Researcher: What surface does this minibinder cover on its target, a virulence factor domain-containing protein from the Terrabacteria group?

The target sequence is: MAQARIMYWKEIPVQVQARDDQGVVSRQLDERFQQGVDAISMLDGSAGSEDYLDAWEWGAFSESDGSAEDSADALAERINSGFPSDFVAKIRDLHRDGRRDPKPGAVDHWIEGG

The 74-residue starting binder is: SEEEHKKIVREIFEKGLKEYGVNPPGHLKKRSDDFYVIQGVTKDLLFVLSVIFDKNSNVKEASFRVYELPPKNQ

Structure prediction before any mutation:
């Protein structure tokens, strides 16, 4: 009964949003994600530029059971607990190897427990 | 309104900048109906503020971050 989506900075999730007939609920993900965004932005040269500001994008809505509040909480918990603790290092290595895909969803397969 | 949200975001950003004794220009963008990001840089520092508003246009969450910029061309 709700729809949920992820706000990304390039390939890094930073926020979840869900909506239902009662309204919209947003949950910021754990601080490590925003810290990772800023670290990668300094590595890839986007920090301090318009590229940094323009890179926040929504992923597609997906359907979910329950309320917007329940859906946002569940999605945030899945990402907070399942996204690898070393994701910054993984992205750094991909970037340096020329294998990075800096787009929403490109590394969602890293999420465990989903 | 968007104009009220932007004003609030700039006020929070300027308050945070005062703690560092600087006032670089803030470049602000709206990323969604409730999500705004503002960024400012000095010679050595990056300042970033993210703000999420609730449906009543009150600040729900705000995150002010400061980082040392790397030397040019890593």
């Amino acid at each position: 009964m709700a729809q949920a989506r992820i706000m990304y900075w390039k390939e890094i999730p930073v926020q979840v949003q869900a909506r239902d007939d009662q309204g919209v609920v947003s949950r910021q993900l754990d601080e490590r994600f925003q810290q990772g965004v800023d670290a990668i932005s300094m590595l890839d040269g986007s920090a301090g530029s318009e590229d940094y500001l323009d890179a926040w994008e929504w992923g597609a809505f997906s359907e979910s059971d329950g309320s917007a509040e329940d859906s946002a909480d569940a999605l945030a918990e899945r990402i907070n607990s399942g996204f690898p603790s070393d994701f910054v290092a993984k992205i750094r290595d991909l970037h340096r190897d020329g294998r990075r895909d800096p787009k929403p969803g490109a590394v969602d397969h890293w999420i465990e427990g989903g | 309104s968007e104009e009220e949200h932007k004003k609030i975001v700039r006020e929070i950003f300027e308050k945070g900048l005062k703690e560092y004794g600087v006032n670089p220009p803030g470049h602000l963008k709206k990323r969604s109906d409730d999500f705004y990001v503002i960024q400012g840089v000095t010679k050595d520092l990056l300042f970033v503020l993210s703000v999420i508003f609730d449906k009543n246009s009150n600040v729900k969450e705000a995150s002010f971050r400061v980082y040392e910029l790397p030397p040019k061309n890593q």

Modeller: Its four strands cover a patch of target helices, strands and a loop, with aromatic Y52, W56 and W58 alongside acidic D38, E50 and D54. All structures and binding effects here are computed predictions, not measurements. Each design is built from, and compared with, the best design so far.

Researcher: What do the replacements R65F and Q74F do?

Modeller: Binder R65 touches target Q34, forms a salt bridge with D38 and hydrogen-bonds to Y52; binder Q74 has no steady partner. Predicted affinity falls, and no reliable pose emerges. Losing the charge pair may contribute, though the replacements are not separated.

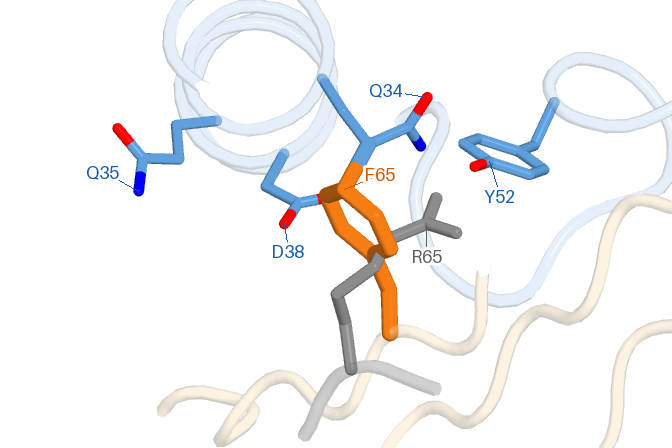
R65F near target Q34, D38 and Y52, with the old side chain gray, the new one orange and target residues blue. Only one of the repeated predictions is pictured each time, with dashes for its possible hydrogen bonds; the text follows the consensus of the predictions, so the two can differ.

Researcher: And I52A with Y67A?

Modeller: Binder I52 rests on target Q28, while Y67 lies against target D38 and M42, hydrogen-bonding to D38. Predicted affinity falls, leaving the binder's placement uncertain. Alanine is probably too short to preserve those contacts.

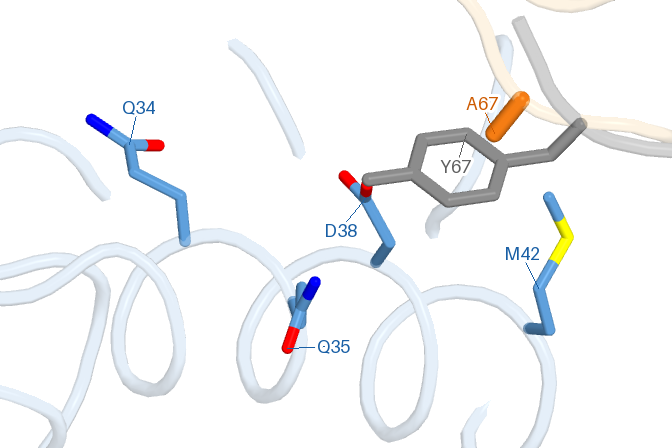
Y67A beside target D38 and M42.

Researcher: What about F35Y, V37W and V48M?

Modeller: Binder F35 meets target W56, V37 meets target L53 and W56, and V48 meets target Y52. The combination lowers predicted affinity. Crowding is plausible, but there is no dependable pose to confirm it.

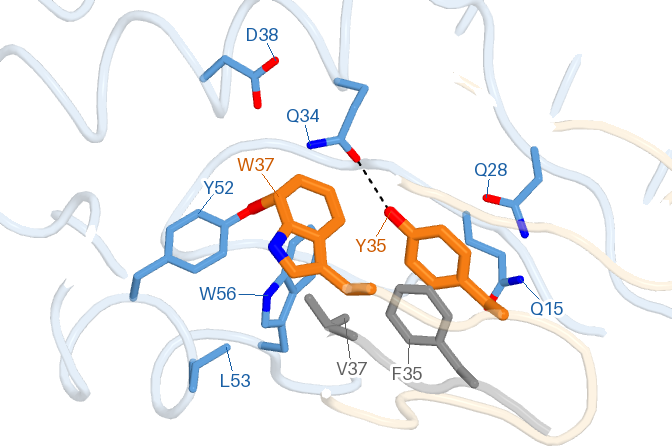
V37W and F35Y with target Y52, L53 and W56.

Researcher: How do D34E, I52V and P70I fare?

Modeller: Binder D34 grazes target Q15 and S26, I52 contacts target Q28, and P70 contacts target M42. Predicted affinity holds steady, so the starting design stays. E34 hydrogen-bonds to target S26 and V52 still reaches Q28, but I70 has no stable contact and binder R65 loses its bond to target Y52. Gains and losses may cancel.

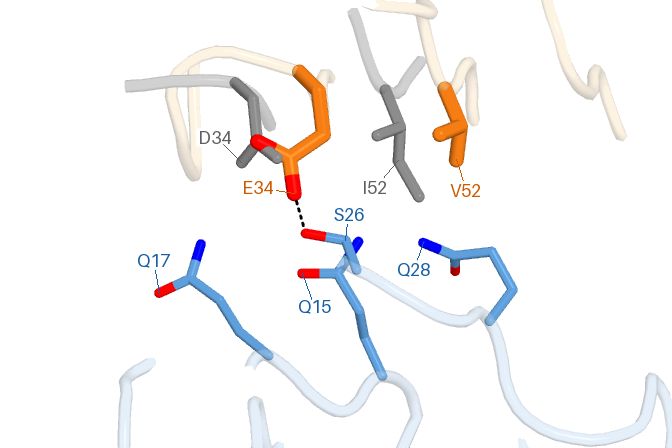
D34E and I52V near target S26 and Q28.

Researcher: What happens with V48M, R65W and Y67Q?

Modeller: Binder V48 sits against target Y52, and R65 and Y67 both engage target D38. Predicted affinity falls, without a trustworthy pose. Replacing both partners of that aspartate is one possible cause.

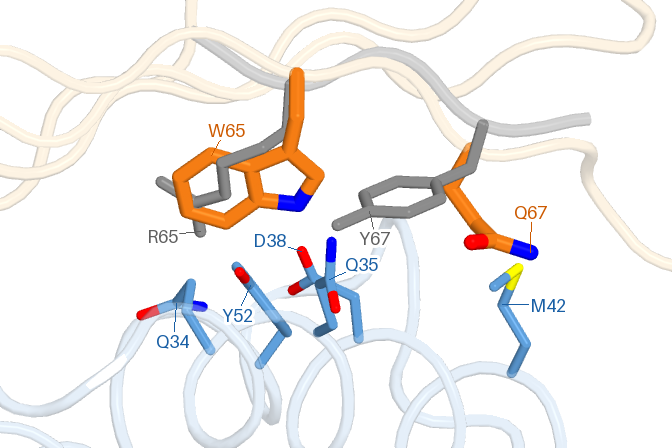
R65W and Y67Q, laid onto the earlier design's pose, near target D38, M42 and Y52.

Researcher: And P70E alone?

Modeller: This binder loop proline leans on target M42. Predicted affinity is essentially unchanged, and the replacement is not kept. Glutamate finds no lasting partner, suggesting that the proline's contact matters little.

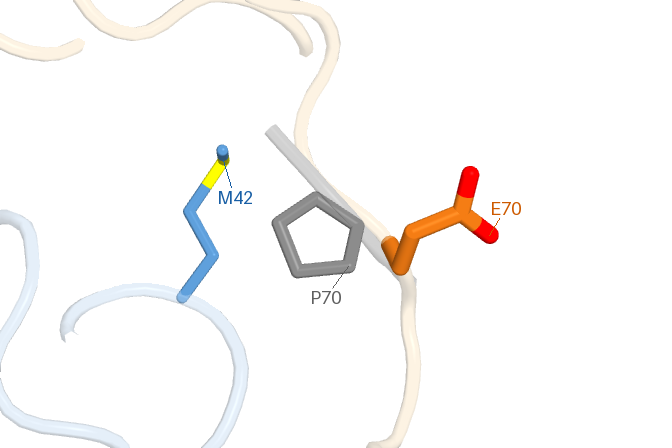
P70E beside target M42.

Researcher: What about E61Q with R65N?

Modeller: Binder E61 only brushes target Q28, whereas R65 pairs with target D38. Predicted affinity falls, and the binding arrangement is unresolved. Asparagine is polar but short and neutral, so it probably cannot stand in for arginine.

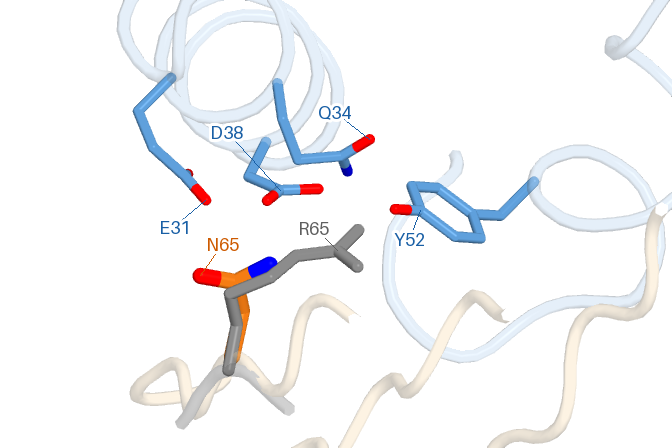
R65N with target Q34, D38 and Y52.

Researcher: How does a design with R31K, D34I and F35M compare?

Modeller: Binder R31 hydrogen-bonds to the target backbone at L53, D54 and W56. D34 skims target Q15 and S26, and F35 touches target W56. Predicted affinity rises, making this the best design so far. K31 retains the L53 bond, K31 and M35 both contact W56, and I34 settles against Q15 and S26. Binder K60 no longer sits near the like-charged target R27, although R65 loses its bond to target Y52. Closer loop packing or reduced repulsion could explain the gain.

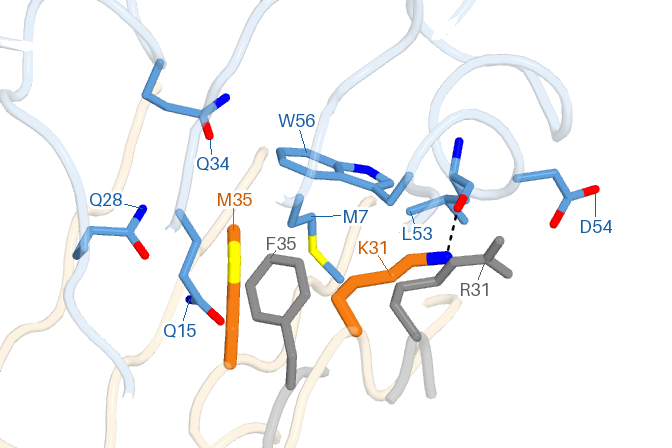
R31K and F35M near target L53, D54 and W56.

Researcher: From there, what do K31I and S32Q do?

Modeller: Binder K31 bonds to the backbone of target L53; S32 bonds to target Q15 and touches W58. Predicted affinity stays level, so neither carries forward. Both hydrogen bonds disappear, while I31 contacts target W56 and Q32 contacts target M7 and W58. Added packing may offset the lost bonds.

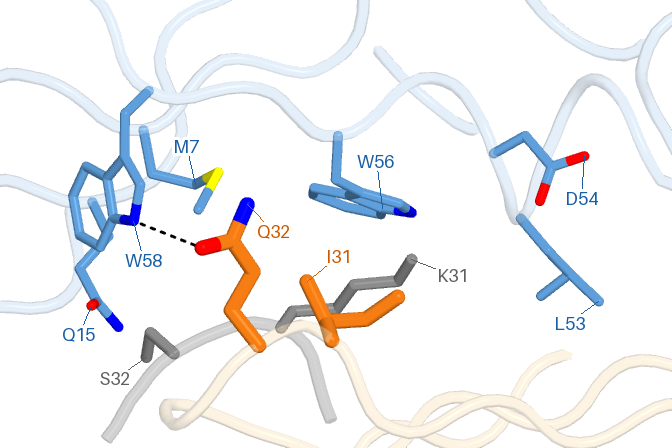
K31I and S32Q with target M7, W56 and W58.

Researcher: And S32Y, I34S and L46S?

Modeller: Binder S32 contacts target Q15 and W58, I34 covers target Q15 and S26, and L46 just reaches target M42, A47 and G48. Predicted affinity falls sharply, with no credible pose. Added bulk at 32 or lost nonpolar surface at 34 and 46 might be responsible.

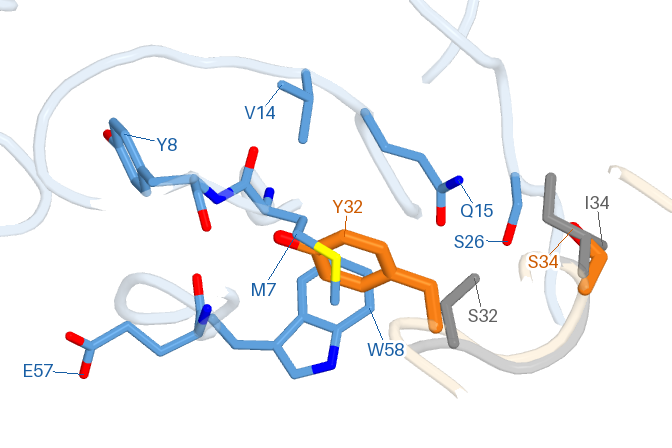
S32Y and I34S, laid onto the earlier design's pose, near target Q15, S26 and W58.

Researcher: What about K31Y, D33N and R65Y?

Modeller: Binder K31 engages target L53 and W56, D33 hydrogen-bonds to target S26, and R65 pairs with target D38. There is a large fall in predicted affinity, and the binder cannot be placed reliably. Every design replacing R65 has lost ground, which suggests its salt bridge matters, though other replacements always accompany that change.

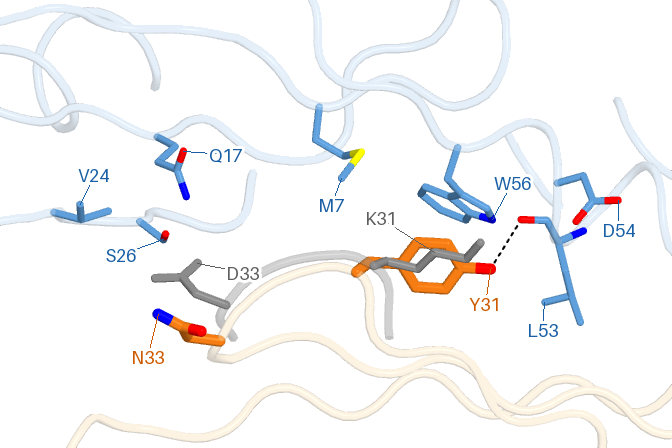
K31Y and D33N near target S26, L53 and W56.

Researcher: What follows from Q39F and V48I?

Modeller: Binder Q39 hydrogen-bonds to the target backbone at G48 and S49 and touches Y52 and L53; binder V48 also touches Y52. Predicted affinity rises greatly, and both replacements are kept. F39 lies against target G48, S49 and L53, while I48 stays on Y52. This patch seems to reward nonpolar coverage over hydrogen bonding, though neither replacement can take sole credit.

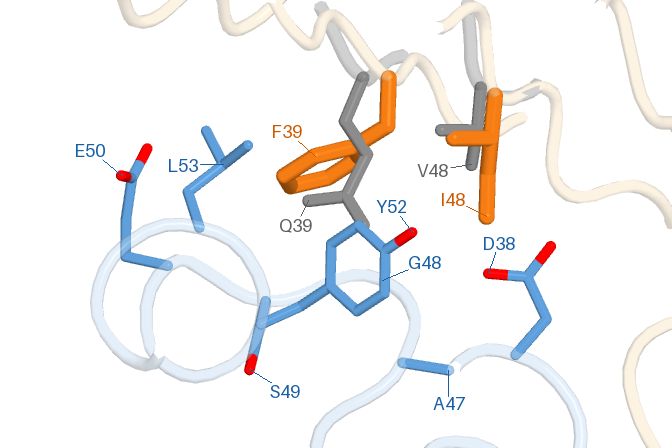
Q39F and V48I with target G48, S49, Y52 and L53.

Researcher: And I34N by itself?

Modeller: Binder I34 rests against target Q15 and S26. Predicted affinity falls. N34 gains a hydrogen bond to Q15, which apparently fails to repay the lost packing in this setting.

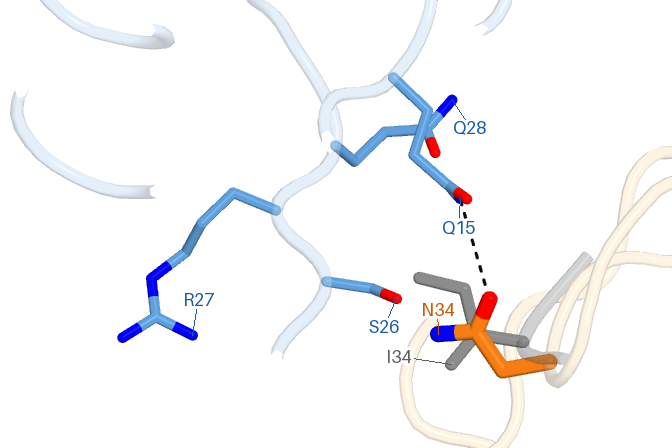
I34N beside target Q15 and S26.

Researcher: What does F39Y do?

Modeller: Binder F39 covers target G48, S49 and L53. With the added hydroxyl, predicted affinity falls. Y39 keeps those contacts and adds hydrogen bonds to the target backbone at S49 and E50, so the contacts do not explain the result. Stripping water from the hydroxyl may cost more than the bonds return.

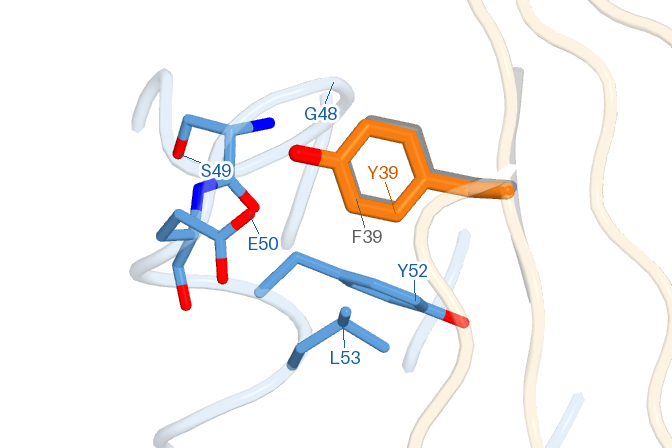
F39Y near target G48, S49, E50 and L53.

Researcher: How about K31I on its own?

Modeller: Binder K31 touches target W56 and bonds to the L53 backbone. Predicted affinity rises, and I31 joins the best design so far. It nestles against target M7 and W56, while binder K29 takes over the L53 bond and gives up its salt bridge to target E50. A compact hydrophobic residue probably suits these nonpolar neighbours. The earlier neutral result included S32Q and a different background, and either might have masked the benefit.

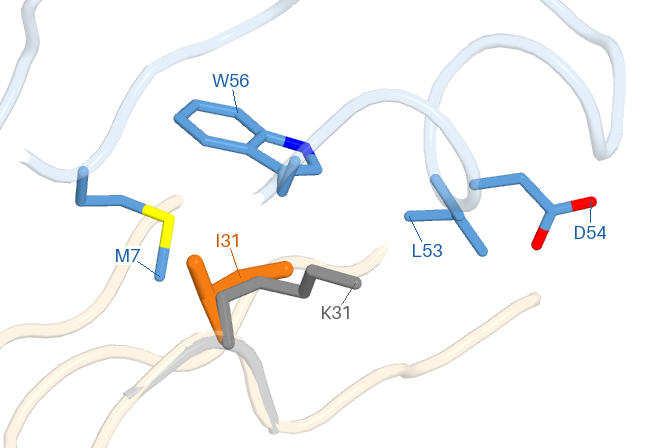
K31I with target M7, L53 and W56.

Researcher: And K29L with I31W?

Modeller: Binder K29 bonds to target L53 and pairs with D54, while I31 contacts target M7 and W56. Predicted affinity falls steeply, and no convincing pose remains. Leucine cannot make lysine's polar interactions, and tryptophan, like tyrosine earlier, may be too bulky at 31.

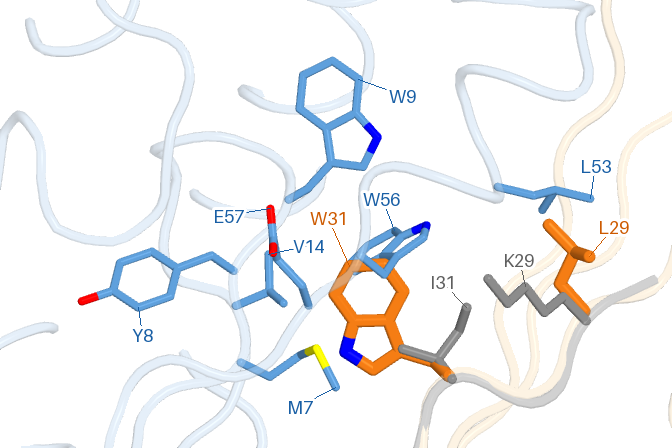
I31W and K29L, laid onto the earlier design's pose, near target M7, L53 and W56.

Researcher: What happens with I34D, M35F and L46W?

Modeller: Binder I34 contacts target Q15 and S26, M35 contacts target W56, and L46 grazes target A47 and G48. Predicted affinity rises, so all three carry forward. D34 hydrogen-bonds to target Q15, F35 meets target V14, Q15 and W56, and W46 spans target M42, A47, G48 and Y52. Binder L69 also reaches target A47, while D33 loses its bond to target S26. Broader aromatic packing may outweigh any cost of giving up I34.

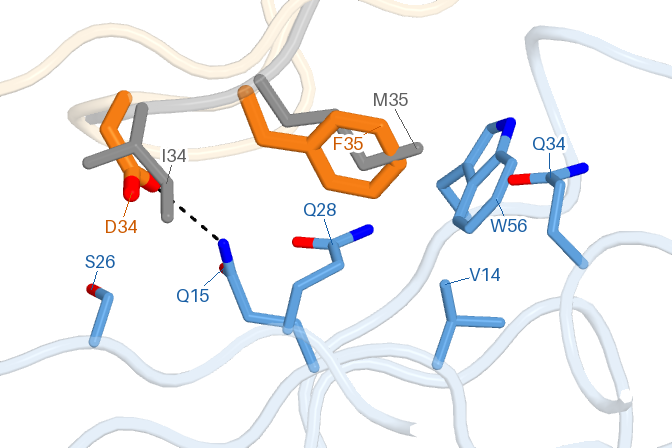
M35F and I34D near target V14, Q15, S26 and W56.

Researcher: What about D34G, W46V and Y67K?

Modeller: Binder D34 bonds to target Q15, W46 stretches from target M42 to Y52, and Y67 bonds to target D38. Together the replacements lower predicted affinity. G34 has no steady contact, V46 reaches only target A47 and G48, and K67 touches target D38 and M42 without the hydrogen bond. These losses probably exceed the extra packing gained by binder V37 and F39.

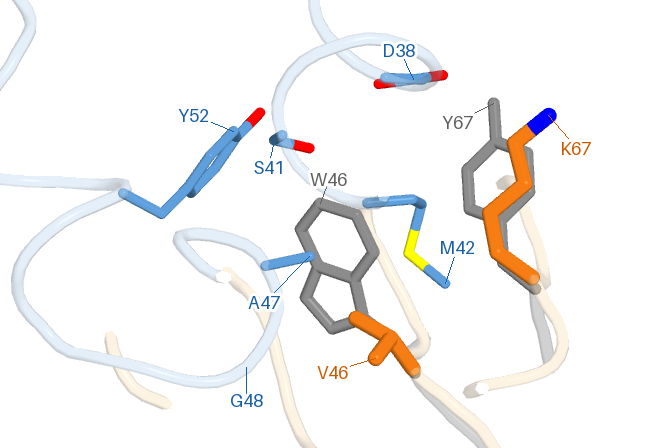
W46V and Y67K with target D38, M42, A47, G48 and Y52.

Researcher: Which design is best overall?

Modeller: The one carrying R31I, Q39F, L46W and V48I relative to the start, with D34 and F35 restored. Its predicted affinity is far higher than the starting design's, and its interface is modelled with confidence.

Its sequence is: SEEEHKKIVREIFEKGLKEYGVNPPGHLKKISDDFYVIFGVTKDLWFILSVIFDKNSNVKEASFRVYELPPKNQ

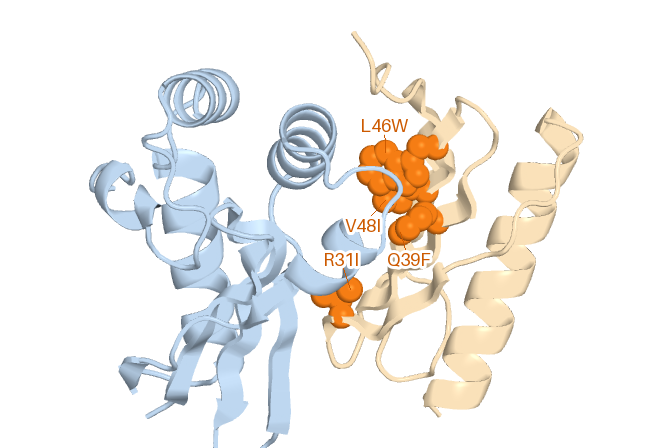
The final complex, with the target pale blue, the binder pale orange and side chains that differ from the start as orange spheres.

Researcher: So what does this target want from a binder?

Modeller: The predictions favor a hydrophobic centre: binder F39, W46 and I48 over the target patch around M42, G48, Y52 and L53, with compact I31 and aromatic F35 against target W56. Around it they favor polar partners: binder R65 and Y67 for target D38, K29 for the target L53 backbone, and small S32 for target Q15. Most of these preferences are inferred from combined replacements. Binder position 70 appears tolerant, while 34 prefers isoleucine to asparagine yet accepts aspartate alongside F35 and W46.

They argue against a hydroxyl on the ring at binder position 39 and, less directly, against large aromatics at 31 or 32, small residues at 46, and removing the partners of target D38. An extra hydrogen bond alone does not guarantee higher predicted affinity on this surface.